# Shaping a minibinder for a Flavobacterium photolyase

The target is deoxyribodipyrimidine photo-lyase from Flavobacterium, possibly a single domain of it. Photolyases use light to repair UV-damaged DNA.

Target sequence: MKIVWFKRDLRLYDHEALHEALSTSGKTLLLYIFEPSLMKDYHYSQRHFDFIKQSLEALQKELLKYHTQILIVQGEAVSVFEKLTKLISIRGVYSQQETGIQLTFDRDLAVAKLLKNKGIIWNEYITNGVIRG

The starting binder has 92 residues: GREELRRRLGDERYAASALETLKLAYRLADGDWIPLFPGGPVPDDILVEVAEFLARSDPDPDHARRVVASMVRNARSPELARRLREAYEAAR

Computed backbone of the complex, before any changes:
């Protein structure tokens, strides 16, 4: 199974990670994680999380047209991925790359280490940047 | 193009079904977690199928028991609570 890990990019259009995952055969699981460490961070407000919940509800309504849904879980990202590796066979993880904030840097290192140790490729795509070189 | 790729969300060769996703959500749950669902509550028959699935397939029987107990406590009717308990006991 392939996993598209949604973060702040809660939409079906203009989503390279989603389109790349859907470009090949094999089932795609859509995933969002409410991370307690982010929910406690002073950079995130209750209004921010209310907007995320509203966005997820809108996304789920759109996905109903396809008879699918997004998997929404709460937990630290590394713990969620570790649990998923025990429950399903993961062929790859696809996500839009976050714009380099300190809060998620250590989280991304831990997730990258876990996925590498399991032999799972993590494909990241840039939302609004041109990066080549 | 990209619109055609999005249509693959409705094709089980390319995307997990809503039921597959729901079953996985309950396997990941810790008893206090409530999954968000599109368009309203999950139908009773689907919840019963999830309870059977957990009873048969969860590699941690104590986890399955805790999750089904939470489903019973949160059931919207006594009939659903009974159906969940019976499905779990028959399948475990």
């Amino acid at each position: 199974m392939k996993i598209v890990w949604f973060k702040r990019d809660l939409r079906l259009y203009d989503h390279e990670a989603l389109h790349e995952a859907l470009s090949t055969s094999g089932k795609t699981l859509l995933l969002y994680i409410f991370e307690p460490s982010l929910m406690k961070d002073y950079h995130y407000s209750q209004r921010h999380f209310d907007f995320i919940k509203q966005s997820l509800e809108a996304l789920q309504k759109e996905l109903l047209k396809y008879h699918t849904q997004i998997l929404i879980v709460q937990g630290e990202a590394v713990s969620v991925f570790e649990k998923l590796t025990k429950l399903i066979s993961i062929r790859g993880v696809y996500s839009q790359q976050e714009t380099g904030i300190q809060l998620t840097f250590d989280r991304d290192l831990a997730v990258a280490k876990l996925l590498k140790n399991k032999g799972i490729i993590w494909n990241e795509y840039i939302t609004n940047g041109v990066i080549r070189g | 193009g990209r619109e055609e790729l999005r249509r693959r969300l409705g094709d089980e060769r390319y995307a997990a079904s809503a039921l597959e996703t729901l079953k996985l959500a309950y396997r990941l749950a810790d008893g206090d977690w409530i999954p968000l669902f599109p368009g309203g509550p999950v139908p009773d028959d689907i919840l019963v199928e999830v309870a059977e699935f957990l009873a048969r397939s969860d590699p941690d029987p104590d986890h399955a028991r805790r999750v089904v107990a939470s489903m019973v406590r949160n059931a919207r009717s006594p009939e659903l609570a009974r159906r969940l308990r019976e499905a779990y006991e028959a399948a475990r």

The site spans target helices, strands and loops. Binder helix 1 lies against target H19, L22 and Y66, and the following loop runs along target G26 to T28. Helix 2 covers target L29, L71 and L87, and helix 3 reaches target I72.

All structures and binding changes here come from computation, not from laboratory measurement. Each candidate adds substitutions to the template, the best design so far. Residues belong to the binder unless marked as the target's.

## 1. R2S, L5P and L22K

What impact do R2S, L5P and L22K have on binding strength?

Predicted strength is essentially unaffected, so the template stays. In helix 1, S2 gives up arginine's hydrogen bond to target H19, while P5 still touches that histidine. In helix 2, K22 gains a hydrogen bond to target Q69 as A18 loses one. These changes may offset each other.

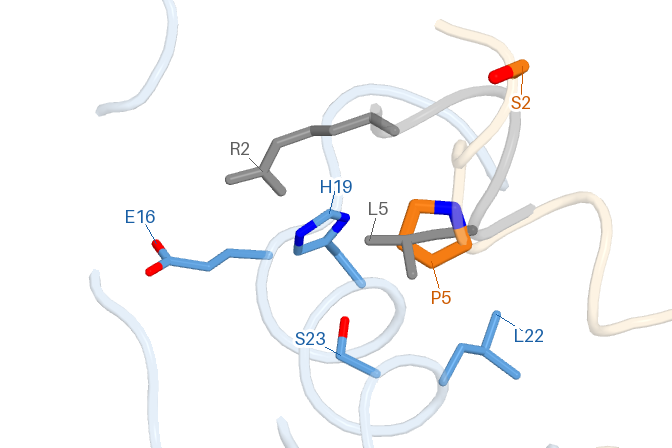
L5P and R2S near target H19, L22 and S23, with old side chains gray, new ones orange and target residues blue. Throughout, dashed lines are the polar contacts of just the one model drawn; only those that persist from model to model count as bonds in the text.

## 2. R7S, A15T and A25Y

Do R7S, A15T and A25Y leave the target bound more firmly?

No, about as firmly in the model, and none is kept. Position 7 only grazes target Y66 either way. T15 in the loop now meets target T68, and Y25 in helix 2 reaches target L71 and V73. There seems to be room for larger side chains, without a net reward here.

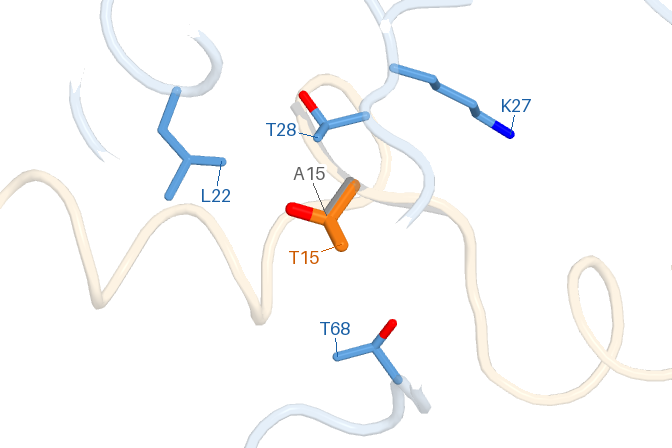
A15T near target K27, T28 and T68.

## 3. R2N and R8F

Does the R2N, R8F variant bind less or more avidly than the template?

Less avidly, by prediction, so it is dropped. N2 lets go of target H19. R8 in helix 1 hydrogen-bonds to the backbone of target L22 and S23, whereas F8 can only rest against that leucine. Since candidate 1 tolerates losing the same H19 contact, R8F is the likelier cause.

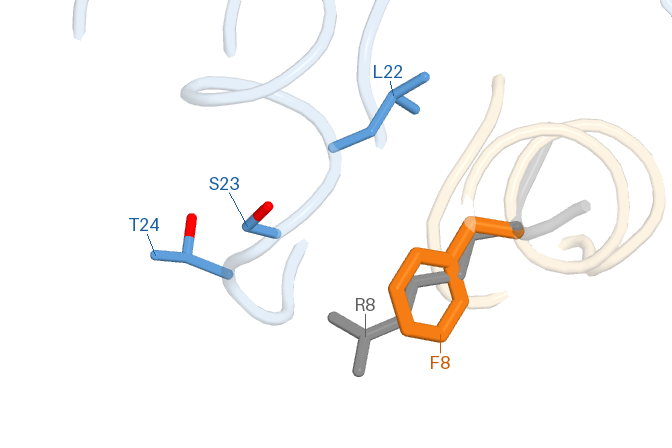
R8F beside target L22, S23 and T24.

## 4. L9I, A18M and R27N

In which direction do L9I, A18M and R27N push binding?

Sharply downward in the prediction, and the template stands. L9 nestles among target L12, L22, L30 and Y66, and isoleucine, branched nearer its backbone, misses L30. In helix 2, M18 reaches target L64 but loses alanine's backbone hydrogen bond to target Q69. N27 still touches target L87. Poor fit at 9 or 18 is plausible, though neither is isolated.

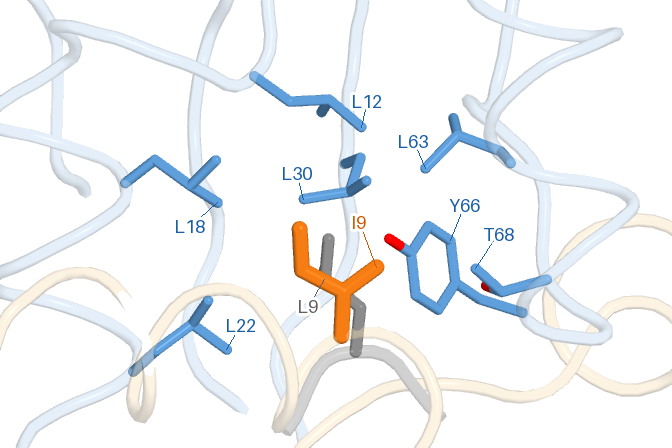
L9I among target L12, L22, L30 and Y66.

## 5. R8E and R13H

How do R8E and R13H affect binding strength?

Predicted strength falls steeply, so neither is kept. Glutamate cannot donate arginine's hydrogen bonds to the backbone of target L22 and S23, and its charge may be unwelcome near carbonyl oxygens. In the loop, H13 loses the backbone pairing with target G26. These neighboring attachments loosen together, which may explain the size of the drop.

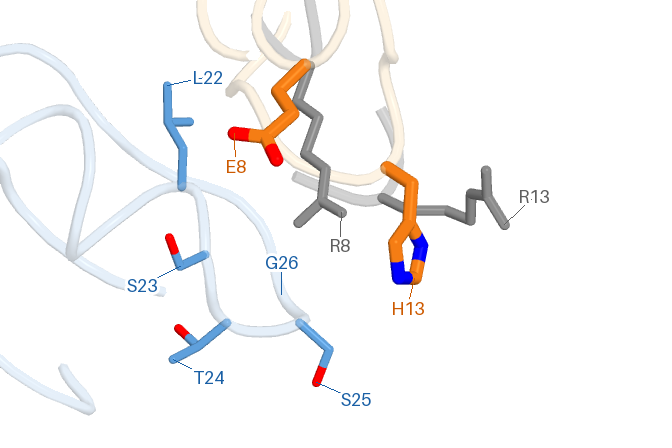
R8E and R13H along target L22 to G26.

## 6. I46D and S57E

Is the target held more firmly with I46D and S57E?

Yes, more firmly in the model, and this candidate becomes the template. Both positions lie in helix 4, with no lasting target contact before or after. Elsewhere, P38 leaves target Q60. The contacts do not explain the gain, though the acidic side chains might act through the binder's fold or overall charge.

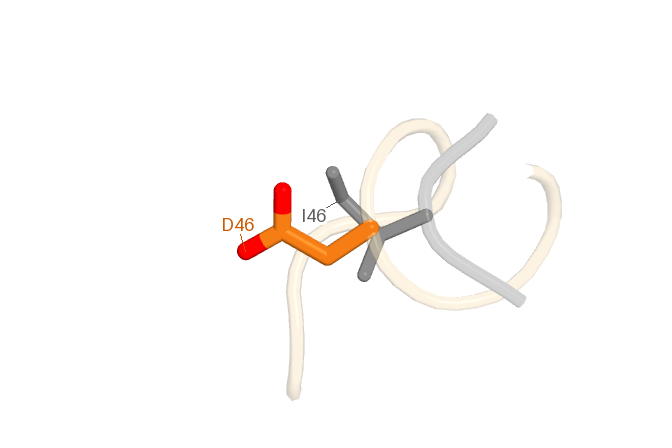
I46D, with no target residue close enough to draw.

## 7. R7I, G10F and Y14T

Does the variant with R7I, G10F and Y14T bind less or more avidly?

Far less avidly, the model predicts, and it is set aside. In helix 1, I7 meets target Y66 and F10 enters the hydrophobic patch around target L22, L30 and L63. T14 keeps the loop's backbone bonds to target T28 but loses tyrosine's packing on target L22, T24 and S25. R8 also loses its hydrogen bonds. The new ring may crowd an occupied patch, or the missing tyrosine may be the larger cost.

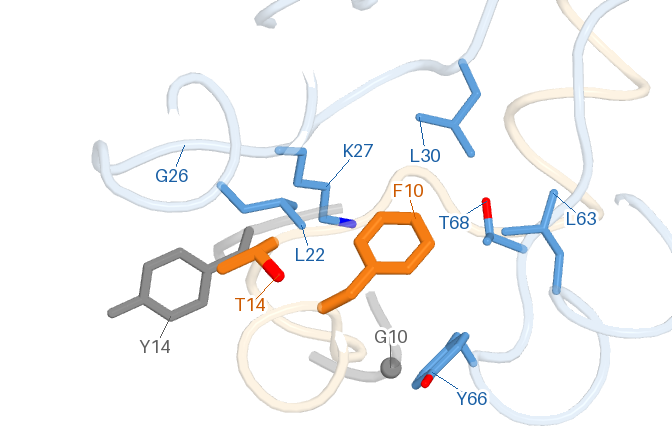
Y14T and G10F near target L22, L30, L63 and Y66.

## 8. L22F and A25V

Which way do L22F and A25V move binding?

Downward, as computed, so the template remains. These helix 2 positions go from brushing target Q69 and L71, respectively, to packing against them. Meanwhile A18 loses its hold on target Q69, and L24 leaves target L84. The added bulk may nudge the helix out of its seat.

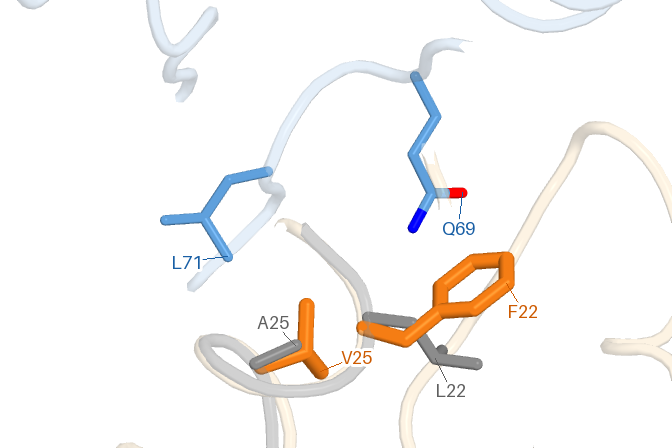
L22F and A25V beside target Q69 and L71.

## 9. R8F and P38K

What do R8F and P38K do to binding strength?

Predicted strength decreases, and both are discarded. F8 again forfeits the hydrogen bonds to target L22 and S23. In helix 3, P38 sits against target L56, E57 and I72, while lysine only skims target Q60 and L64. A second decline with R8F adds suspicion, but the lost proline packing could contribute.

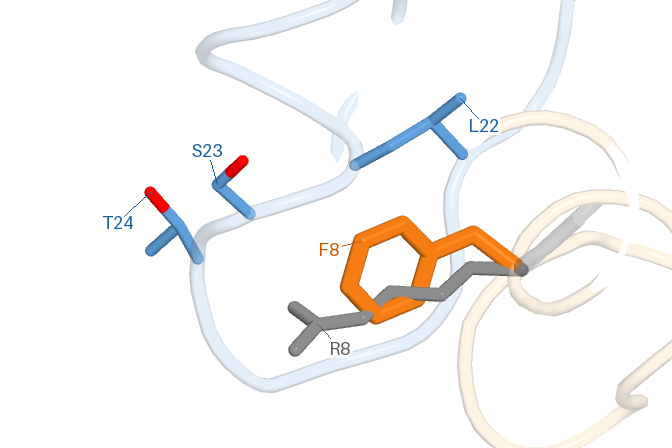
R8F next to target L22, S23 and T24.

## 10. R2A and P41G

Do R2A and P41G give a firmer hold on the target?

No, the modelled hold is about equally firm, and the template is unchanged. A2 largely withdraws from target H19, and position 41 in helix 3 has no stable contact as proline or glycine. As in candidate 1, the long side chain at position 2 looks dispensable.

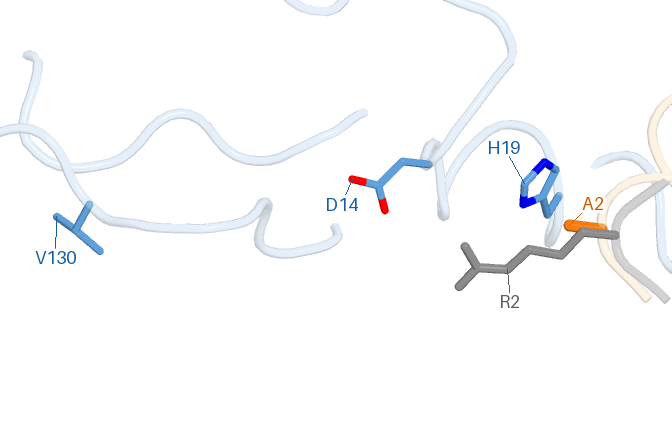
R2A near target D14, H19 and V130.

## 11. A25Y and L28D

Is binding less or more avid with A25Y and L28D?

Predicted binding is much less avid, and the candidate is dropped. The model cannot place it reliably, so its contacts are unknown. In the template, A25 grazes target L71, and L28 in helix 2 lies against target L71, K83, L84 and L87. Candidate 2 tolerates A25Y, which points to L28D, probably because a charge suits this largely hydrophobic surface poorly.

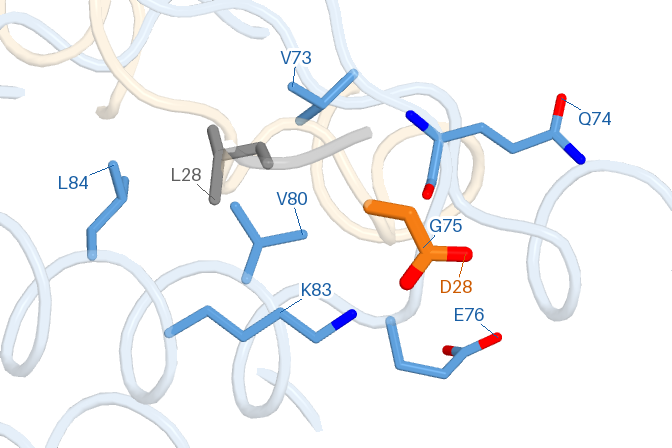
L28D near target V73, K83 and L84, with the variant laid onto the earlier design's pose.

## 12. R13W and L22I

In which direction do R13W and L22I shift binding?

Predicted binding stays about where it is, as does the template. W13 preserves the pairing with target G26, a backbone bond that needs no arginine side chain. I22 drifts clear of target Q69. A18 loses its hydrogen bond to that glutamine, but T21 gains one to its backbone, perhaps compensating.

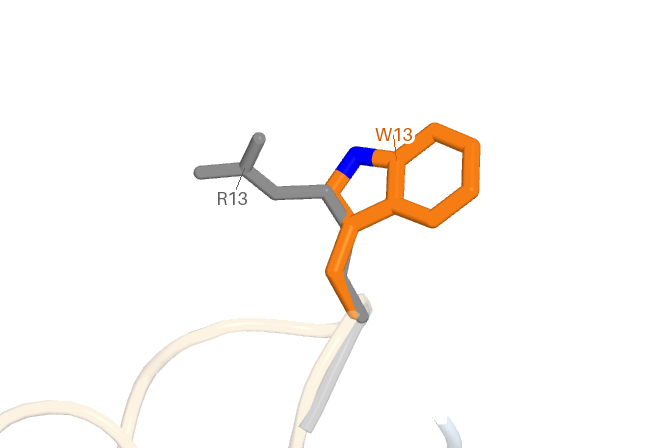
R13W, with no target residue near enough to show.

## 13. R8L and E20D

What is the impact of R8L and E20D on binding strength?

Computed strength hardly changes, so neither is adopted. D20 in helix 2 keeps the salt bridge to target K27. L8 rests on target L22 without arginine's hydrogen bonds, while L5 shifts toward target L12, Y13 and L18. Those bonds are therefore apparently not essential, and their loss alone cannot explain the declines with F8 or E8. Shape and charge may matter too.

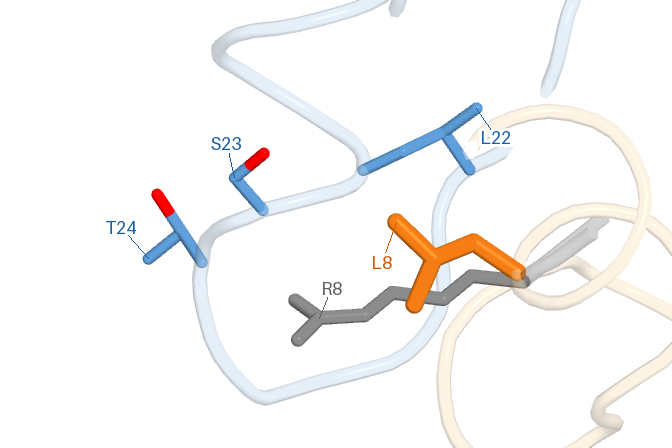
R8L beside target L22, S23 and T24.

## 14. L24I and R27K

Do L24I and R27K leave the target more firmly bound?

No, roughly as firmly by prediction, and the template carries on. In helix 2, I24 keeps target L29 and I88 and gains target M1, but leaves target L71, L84 and L87. K27 touches target L87 as arginine does. These conservative swaps seem to preserve enough hydrophobic contact.

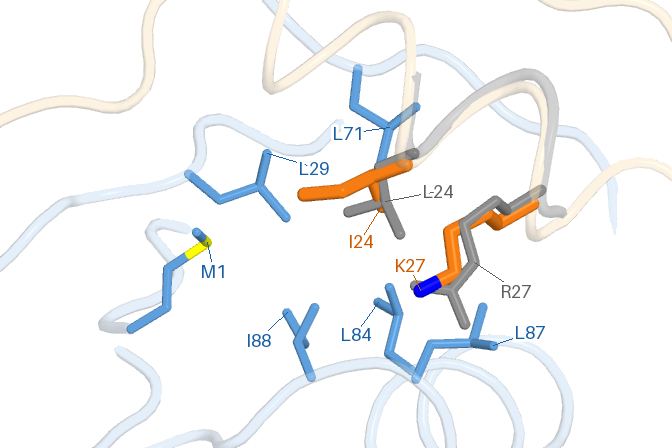
L24I and R27K near target M1, L29, L87 and I88.

## 15. L9Q and A16D

Does the L9Q, A16D variant bind less or more avidly than the template?

Far less avidly in the model, where the binder also shifts position, and it is not kept. Polar Q9 abandons the hydrophobic patch around target L12, L22, L30 and Y66. In the loop, D16 loses alanine's backbone bonds to target T28 and T68 and its contact with target L29. Both positions probably prefer nonpolar side chains, though their effects cannot be separated.

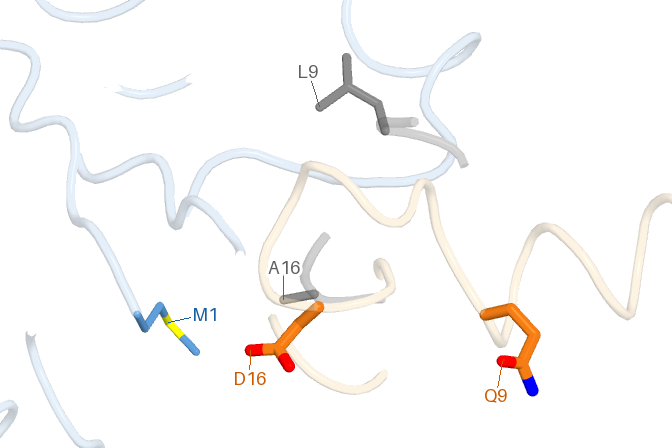
L9Q and A16D with target M1, the old binder laid onto the new pose.

## 16. G40R and V42N

Which way do G40R and V42N push binding?

Upward, the model predicts, making this the new template. Neither original residue holds the target. R40 in helix 3 now stretches along target Q60, L64 and Q69 and hydrogen-bonds to the backbone of target T68. N42, in the next loop, hydrogen-bonds to target Q69. Together they appear to extend the interface onto a partly polar surface suited to their chemistry.

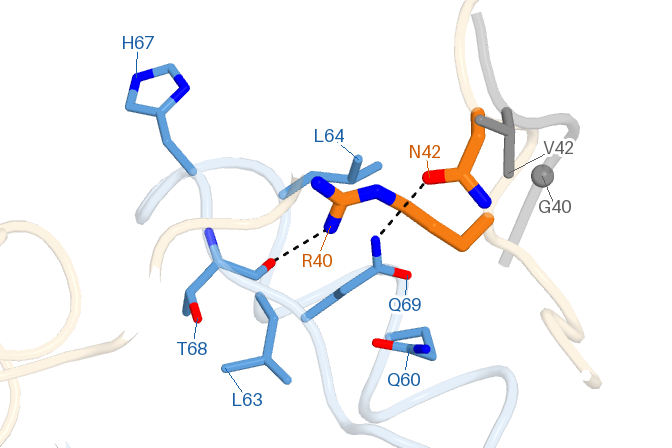
G40R and V42N near target Q60, L64, T68 and Q69.

## 17. L9P, L36F and R40Y

How does binding strength respond to L9P, L36F and R40Y?

It decreases in the prediction, so the template is retained. P9 vacates the hydrophobic patch and may distort helix 1. In helix 3, F36 keeps target F34 and I72 and adds target K53. Y40 covers the same surface as arginine but lacks its hydrogen bond to target T68. Either loss could account for the decline.

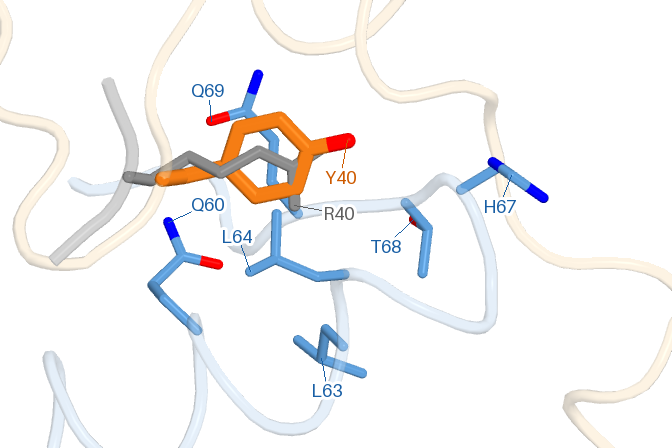
R40Y near target Q60, L64, T68 and Q69.

## 18. A16V, P38Y and P41R

Is the target bound more firmly with A16V, P38Y and P41R?

Yes, predicted binding is firmer, and all three enter the template. V16 keeps the loop's backbone bonds and adds packing on target M1, K27 and T28. Y38 lies against target Q69 and I72 and hydrogen-bonds to the backbone of target I70 and I72, which proline's side chain cannot do. R41 reaches target L64 and K61, despite sharing that lysine's positive charge. The added contacts plausibly explain the gain, but no single substitution can claim it.

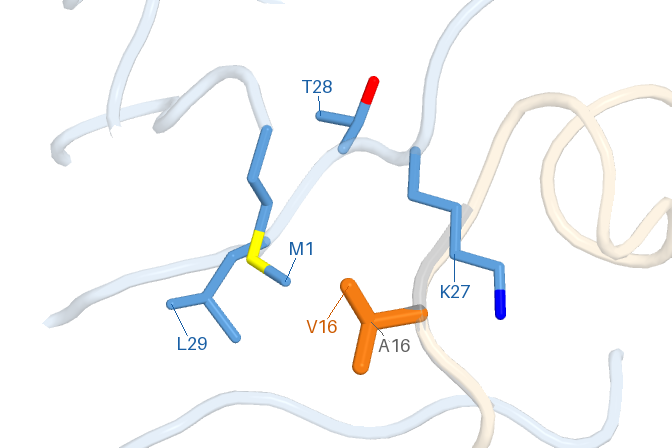
A16V among target M1, K27, T28 and L29.

## 19. A18F, L22R and L24W

Do A18F, L22R and L24W make binding less or more avid?

Much less avid, as modelled, and the template stays. All three sit in helix 2. F18 keeps its backbone bonds and adds target L64, while R22 still only grazes target Q69. W24 gains target L87 but leaves target L29 and L71. In helix 3, W33 and F37 also lose contacts. The large rings may keep helix 2 from seating closely.

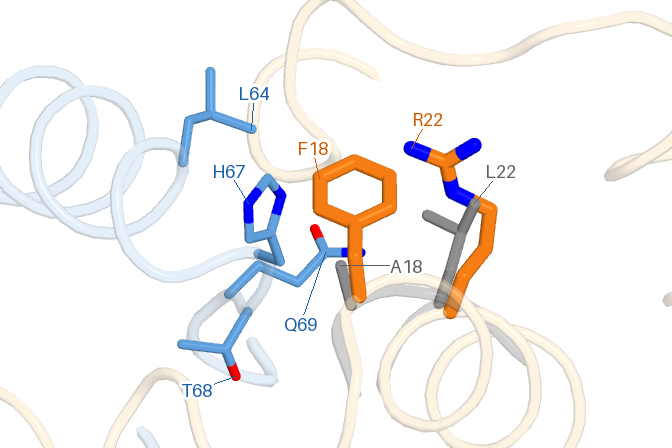
A18F and L22R near target L64, H67, T68 and Q69.

## The resulting design

The best design overall is candidate 18, which carries A16V, P38Y, G40R, P41R, V42N, I46D and S57E. Its modelled interface is confident, and its predicted binding is far better than the starting binder's.

Final sequence: GREELRRRLGDERYAVSALETLKLAYRLADGDWIPLFYGRRNPDDDLVEVAEFLAREDPDPDHARRVVASMVRNARSPELARRLREAYEAAR

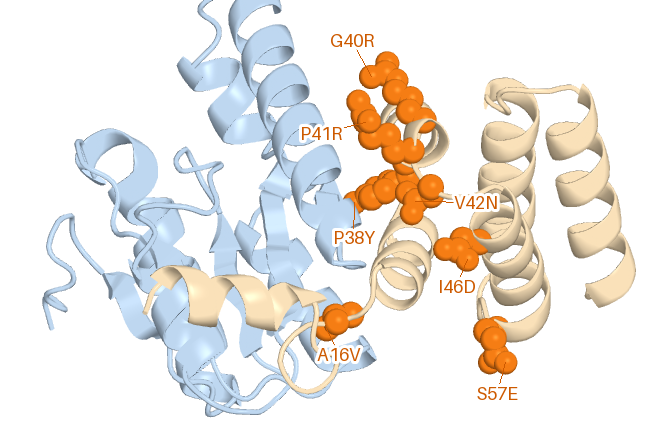
The whole final complex, with the target pale blue, the binder pale orange and side chains that differ from the start as orange spheres.

## What does this target want from a binder?

The predictions favor hydrophobic anchors joined by backbone hydrogen bonds, although grouped substitutions leave each position's role an inference. In helix 1, they favor leucine at 9 against target L12, L22 and Y66, and arginine or leucine at 8. The loop should keep its backbone pairing with target G26 and T28, with tyrosine at 14 and a small nonpolar residue such as valine at 16. Helix 2 does best with alanine at 18, leucine or isoleucine at 24, and leucine at 28.

In and just after helix 3, the favored side chains combine packing with hydrogen bonding. W33 and F37 cover target I72, Y38 bonds to the backbone there, and N42 bonds to target Q69. R40 ends up in a salt bridge with target E57. The acidic pair at 46 and 57 is also favored, for reasons the contacts do not reveal.

The predictions argue against replacing L9, putting aspartate at 16 or 28, using phenylalanine or glutamate at 8, and adding bulk at 10, 18 or 24. Extra contact seems to help only when the existing anchors stay seated.